# Fitting a minibinder to thioredoxin-like protein 4B

A tyrosine on a helix of human thioredoxin-like protein 4B sits between a second tyrosine and a phenylalanine, forming an aromatic patch with charged loops nearby. A 93-residue helical minibinder is modelled across this surface.

Target sequence: MSFLLPKLTSKKEVDQAIKSTAEKVLVLRFGRDEDPVCLQLDDILSKTSSDLSKMAAIYLVDVDQTAVYTQYFDISYIPSTVFFFNGQHMKVDYGSPDHTKFVGSFKTKQDFIDLIEVIYRGAMRGKLIVQSPIDPKNIPKYDLLYQDI

Starting binder: RRRRRRRRRRRRIRTILYEVKDILIDFYLFVLFNGDGDIDAAYDEARARIEALIDEARRLAAQLDDPRAKASARRILRRAREYREQLDEAYAS

Here is the predicted structure of the unmutated complex.
Amino acid sequence: MSFLLPKLTSKKEVDQAIKSTAEKVLVLRFGRDEDPVCLQLDDILSKTSSDLSKMAAIYLVDVDQTAVYTQYFDISYIPSTVFFFNGQHMKVDYGSPDHTKFVGSFKTKQDFIDLIEVIYRGAMRGKLIVQSPIDPKNIPKYDLLYQDI
Amino acid sequence: RRRRRRRRRRRRIRTILYEVKDILIDFYLFVLFNGDGDIDAAYDEARARIEALIDEARRLAAQLDDPRAKASARRILRRAREYREQLDEAYAS
Repeated sequence: MSFLLPKLTSKKEVDQAIKSTAEKVLVLRFGRDEDPVCLQLDDILSKTSSDLSKMAAIYLVDVDQTAVYTQYFDISYIPSTVFFFNGQHMKVDYGSPDHTKFVGSFKTKQDFIDLIEVIYRGAMRGKLIVQSPIDPKNIPKYDLLYQDI
Repeated sequence: RRRRRRRRRRRRIRTILYEVKDILIDFYLFVLFNGDGDIDAAYDEARARIEALIDEARRLAAQLDDPRAKASARRILRRAREYREQLDEAYAS
């Protein structure tokens, strides 16, 4: 059940979450609660949030009410998940050129747990980009700008 | 060997687009959360980095032979220039 995850519905609330979340990976899921892929992702997020609470803070962000951030992260697909640590945007190399966000859902809860652990450990060492631990074949594919190159 | 060079050039052009996007996003967040910092210096550095990447992408695109790859590279270059315009607009506001 995902109704225990906190929701952010304004730019101000997202700003505050970024500024106030210290020593944890801030996980911002941009999307809509009723979207089928968001429902799949939110199920994983809700079932893992308690076990990850030492390393991560997870928020559901209403993409329709946070247009500034939708523009900032060039969000064209939902869900899109963005990571921060101590106010710094965390990038992840998933084996694709866009390191700024994860698009879609995870295949398993363990994939999400493994990702958070890598981001957390990298961020604690001062890294701003980490390599995804997820099997590249399990990373959702999307292609916005150069499908025929 | 020719196939590998063509694939590496096309891959680099795509990577350039996302590097330009990364720079723009980093600047947006800098202004949002470090507004008392040196915004002029951050802009100058970001713009210079974007210009260098666009120049590299243009040079690589000129070396492509395949018409579909050339068309895609032009779309990528147009998008990268749009990101540069967005940087300029964010700085001017």

That tyrosine is the target's Y72, and its neighbours are Y69 and F73. The binder's first helix lies over them, while its third helix reaches the target's D74 and its tail, L145 to I149.

All structures and binding changes here are computed predictions, not measurements. Each mutant is made from the running best and compared with it, and every swap is in the binder.

## 1. Y28M and R68K

Y28, on the first helix, rests against the target's Y72, while R68, on the third, only grazes its D148. Together, the swaps are predicted to boost binding, and both are kept.

M28 touches both Y69 and Y72, and K68 remains marginal. A flexible methionine may settle more easily between the rings, but neither swap is tested alone.

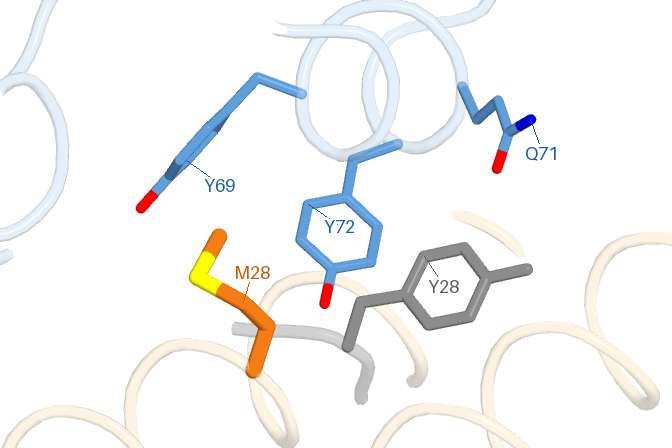
Y28M, with the old side chain in gray, the new one in orange and target residues Y69, Q71 and Y72 in blue. Throughout, dashed lines are the polar contacts of just the one model drawn; a bond that most other predictions lack is treated as absent in the text.

## 2. R10A and M28P

R10, early in the first helix, leans on the target's I149, and M28 spans its two tyrosines. Predicted binding is weaker, so the pair is dropped.

A10 still reaches I149, but P28 keeps only Y72. Proline is the likelier culprit, since it lacks the backbone hydrogen that helps hold a helix together.

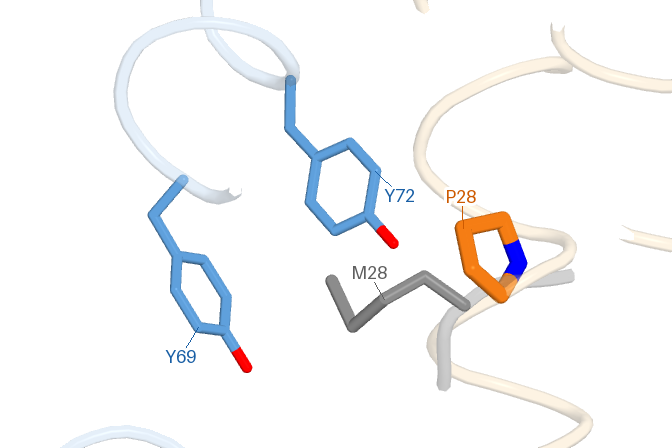
M28P beside the target's Y69 and Y72.

## 3. D26Q

On the first helix, D26 originally paired with the target's K91, but it has no steady partner in the running best. The modelled interface improves, and Q26 is carried forward.

The glutamine only brushes the target's Q88 and H89, while the binder's neighbouring I25 regains a contact with the target's T100 that the first mutant lost. Removing an unpaired charge may help this stretch of helix settle.

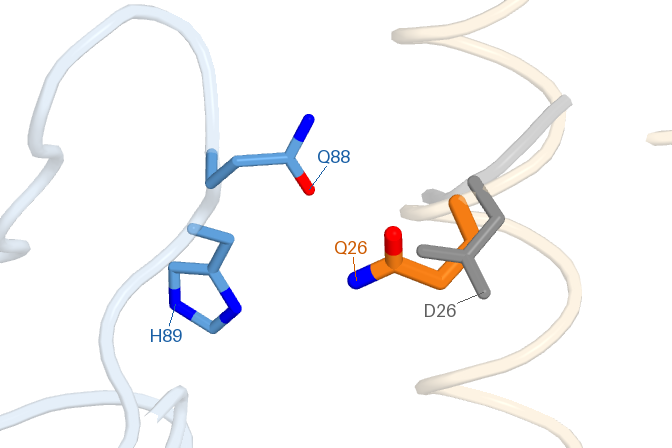
D26Q with target residues Q88 and H89.

## 4. I25L and Q86L

I25 nestles among the target's F73, H89 and T100, and Q86, on the third helix, touches its Q71. This mutant is predicted to diminish binding and is set aside.

L86 retains Q71, but L25 loses T100, and the salt bridge from the binder's K21 to the target's D98 disappears. Leucine's different branching may fit poorly at position 25, though the paired swaps leave the cause open.

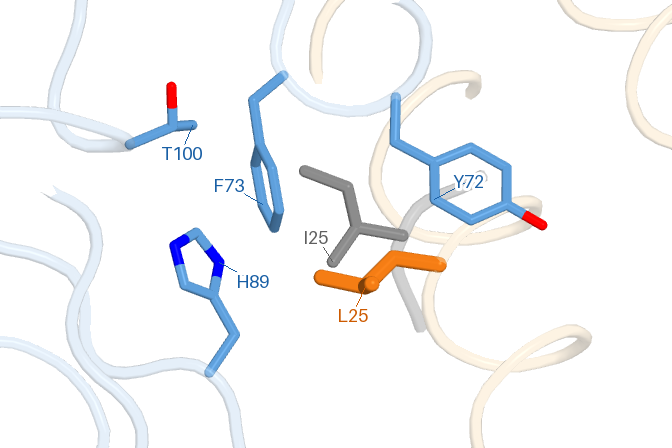
I25L among the target's Y72, F73, H89 and T100.

## 5. A73W

The binder's A73, on the third helix, makes glancing contact with the target's I149. Predicted binding is essentially unchanged, so alanine stays.

Tryptophan scarcely reaches I149 either. The position probably lies too far toward the edge for a large ring to bury useful surface.

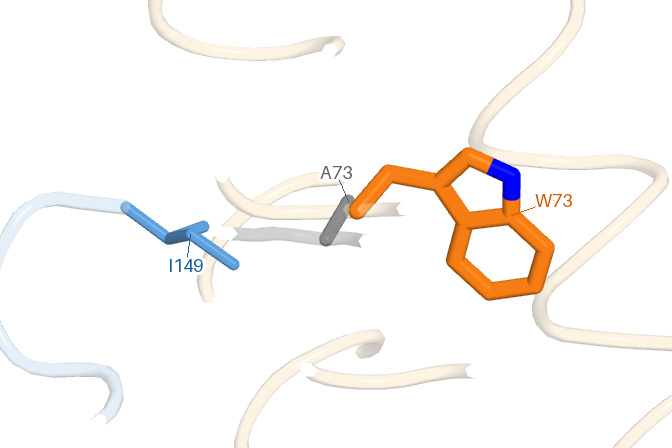
A73W near the target's I149.

## 6. L32Y

In the running best, L32 on the first helix lies against D15, I18 and K19 of a target helix. The modelled interface deteriorates sharply, and leucine is retained.

The mutant cannot be placed reliably on the target, so there are no new contacts to interpret. Tyrosine's longer, rigid side chain may simply not fit.

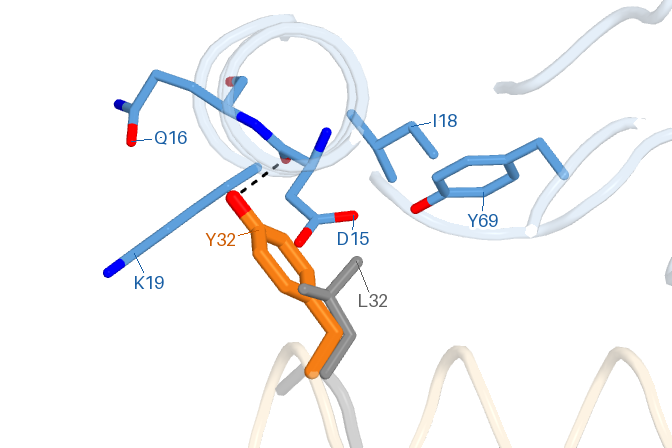
L32Y with target residues D15, Q16, I18, K19 and Y69.

## 7. R79K

R79, on the third helix, forms a salt bridge with the target's D74. Predicted binding is slightly stronger, and K79 joins the running best.

Lysine preserves the bridge and also rests directly against D74. Its slimmer tip may allow a closer fit with the same charge.

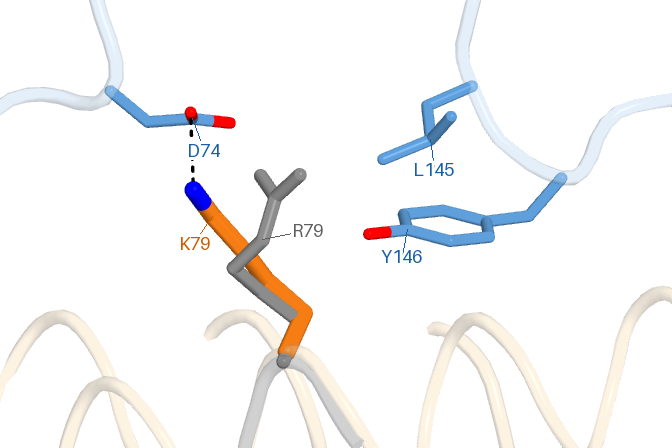
R79K beside the target's D74, L145 and Y146.

## 8. I25V

This swap trims one carbon from I25, which contacts the target's F73, H89 and T100. It is predicted to diminish binding, so isoleucine remains.

Valine holds F73 and H89 but loses T100. It branches at the same point as isoleucine, which suggests that reach matters here as well as shape.

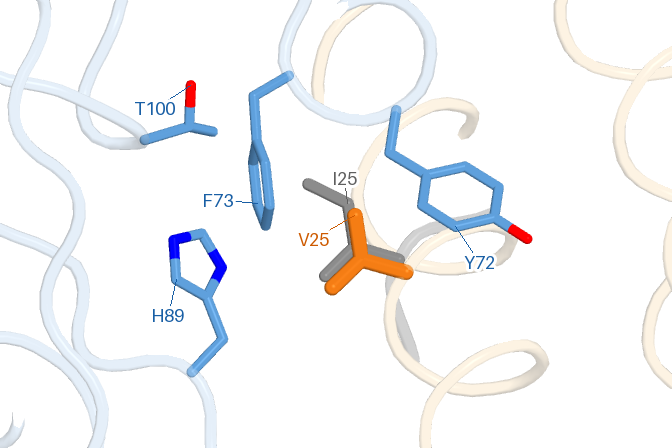
I25V with target residues Y72, F73, H89 and T100.

## 9. R10A, M28Y and Q86L

R10 touches the target's I149, M28 its Y69 and Y72, and Q86 its Q71. The modelled interface holds about level, and none of the swaps is adopted.

A10 keeps I149, and L86 adds Y72. Y28 touches both tyrosines and hydrogen-bonds to the target's K11, D15 and Y69. Those bonds may only repay the cost of displacing water, or the swaps may offset one another.

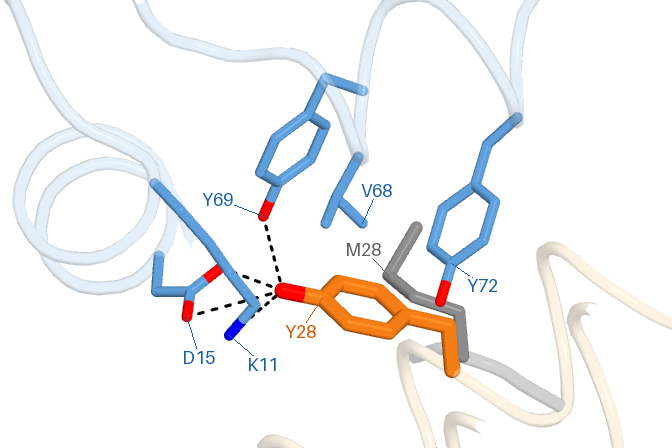
M28Y among the target's K11, D15, V68, Y69 and Y72.

## 10. R14T and S72N

Both binder residues face the target's tail: R14 lies against Y146 and I149, while S72 touches I149 and hydrogen-bonds to D148. Predicted binding hardly moves, and the running best stands.

T14 now touches Q147 and bonds to D148, and N72 bonds to the Q147 backbone. The binder's R75 loses its salt bridge to D148. The tail seems to accept several roughly equivalent polar arrangements.

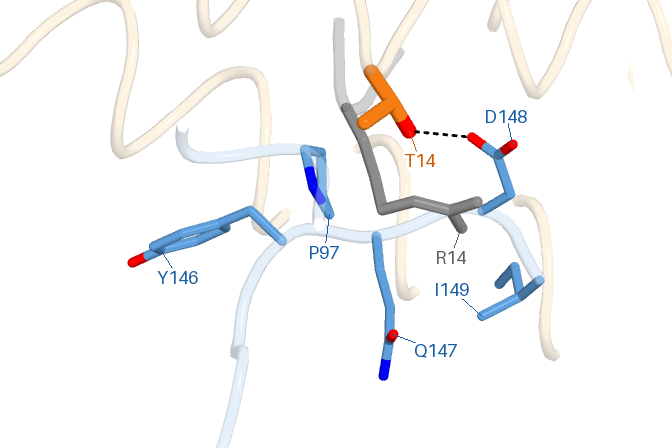
R14T with the target's P97 and Y146 through I149.

## 11. M28V

M28, against the target's Y69 and Y72, is now swapped alone. Predicted binding is about the same, and methionine stays.

Valine touches only Y72, which suggests that reaching Y69 from this position adds little.

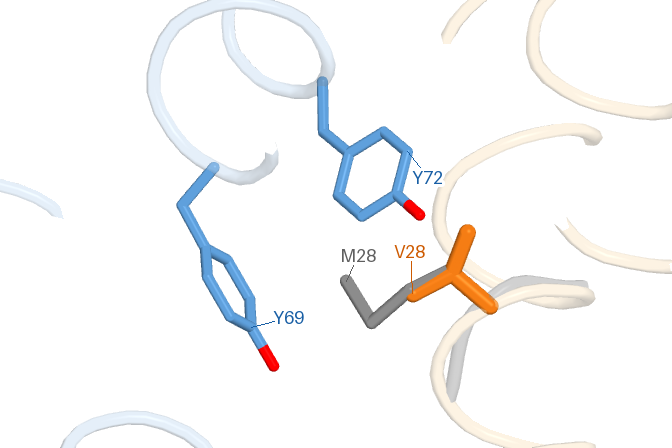
M28V beside target residues Y69 and Y72.

## 12. I25L

I25, still contacting the target's F73, H89 and T100, becomes leucine with no accompanying swap. Predicted binding is much weaker, and the mutant is discarded.

T100 is lost again, and the binder's Y18 trades its packing on the target's P97 and D98 for a hydrogen bond to the P97 backbone. Leucine and isoleucine are the same size, so shape is the likely cause, perhaps through a shift in how the helix sits.

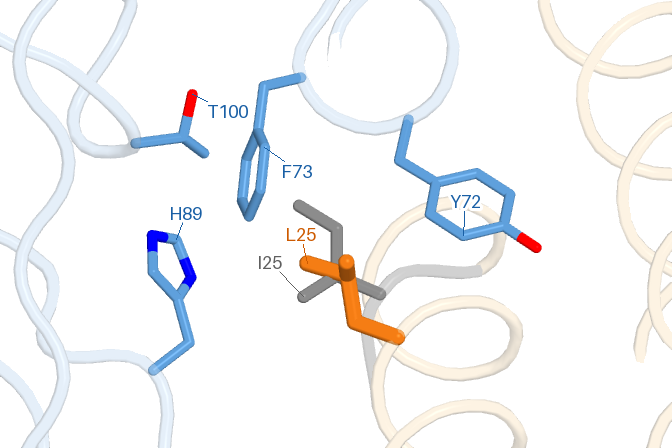
I25L alongside the target's Y72, F73, H89 and T100.

## 13. K21E, K68R and I76F

K21, on the first helix, hydrogen-bonds to the target's T100 and F73 backbone, and pairs with D98 while lying near the positive K101. On the third helix, K68 skims the target's D148 and I76 touches its Y146. The modelled interface is little changed, so the swaps are left behind.

E21 touches T100 but faces a like charge in D98, R68 has no steady partner, and F76 adds I149. Extra packing may offset the repulsion, or the lysine's bonds may be worth less than they appear.

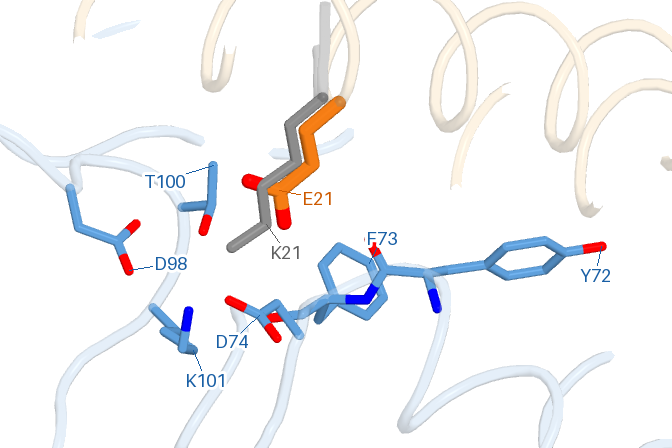
K21E with target residues including F73, D98, T100 and K101.

## 14. K21Q, M28A and Q86L

K21 engages the target's F73, D98 and T100 close to K101, M28 spans its Y69 and Y72, and Q86 touches its Q71. The combination is predicted to boost binding greatly and becomes the running best.

All three new residues meet Y72. Q21 hydrogen-bonds to its backbone, A28 rests against it, and L86 covers both it and Q71. The binder's L29 also gains the target's I18.

Neutral glutamine may suit a spot where either charge has a repelling neighbour, and alanine may let the helix sit closer. No single swap can take the credit, and Q86L also appears in two mutants that bring no gain.

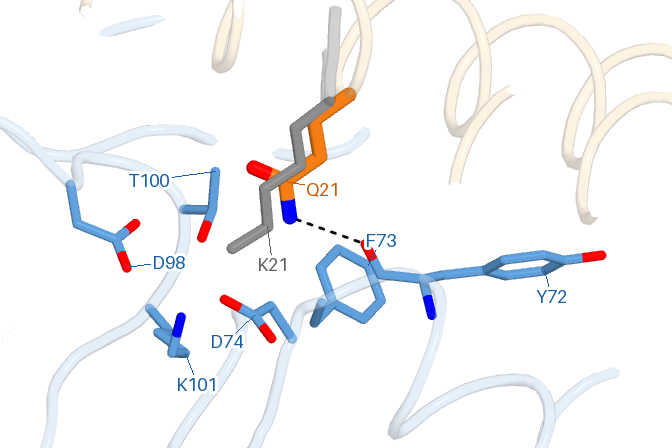
K21Q among the target's Y72, F73, D74, D98, T100 and K101.

## What this target wants

Mutant 14 is the overall best, with far stronger predicted binding than the start and a confidently modelled interface. It carries K21Q, D26Q, Y28A, R68K, R79K and Q86L.

Final binder: RRRRRRRRRRRRIRTILYEVQDILIQFALFVLFNGDGDIDAAYDEARARIEALIDEARRLAAQLDDPKAKASARRILRKAREYRELLDEAYAS

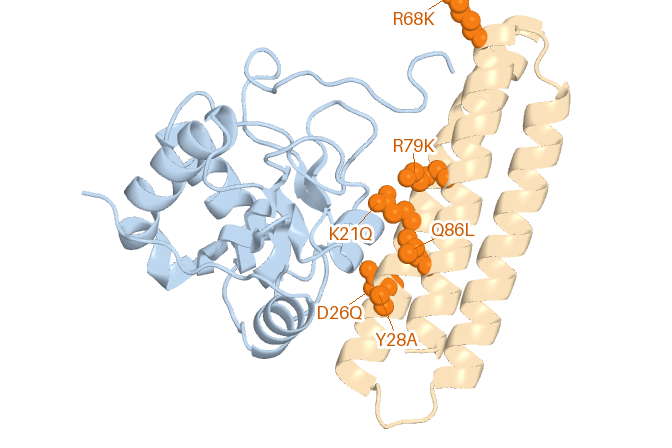
The final complex, with the target in pale blue, the binder in pale orange and side chains that differ from the start as orange spheres.

The predictions favor a closely fitted hydrophobic face on the binder's first helix. Position 25 needs isoleucine, rather than leucine or valine, against the target's F73 and H89. Its T100 contact cannot be the whole explanation, because the final design lacks it too. Leucine suits position 32, where it joins L29 and F33 around the target's I18.

Around the target's Y72, the favored combination is glutamine at 21, alanine at 28 and leucine at 86. Neutral glutamine is preferred to aspartate at 26, and lysine at 79 has a slight edge over arginine opposite the target's D74.

The predictions argue against tyrosine at 32 and probably against proline at 28. Added bulk and rearranged hydrogen bonds near the target's tail bring no clear predicted gain.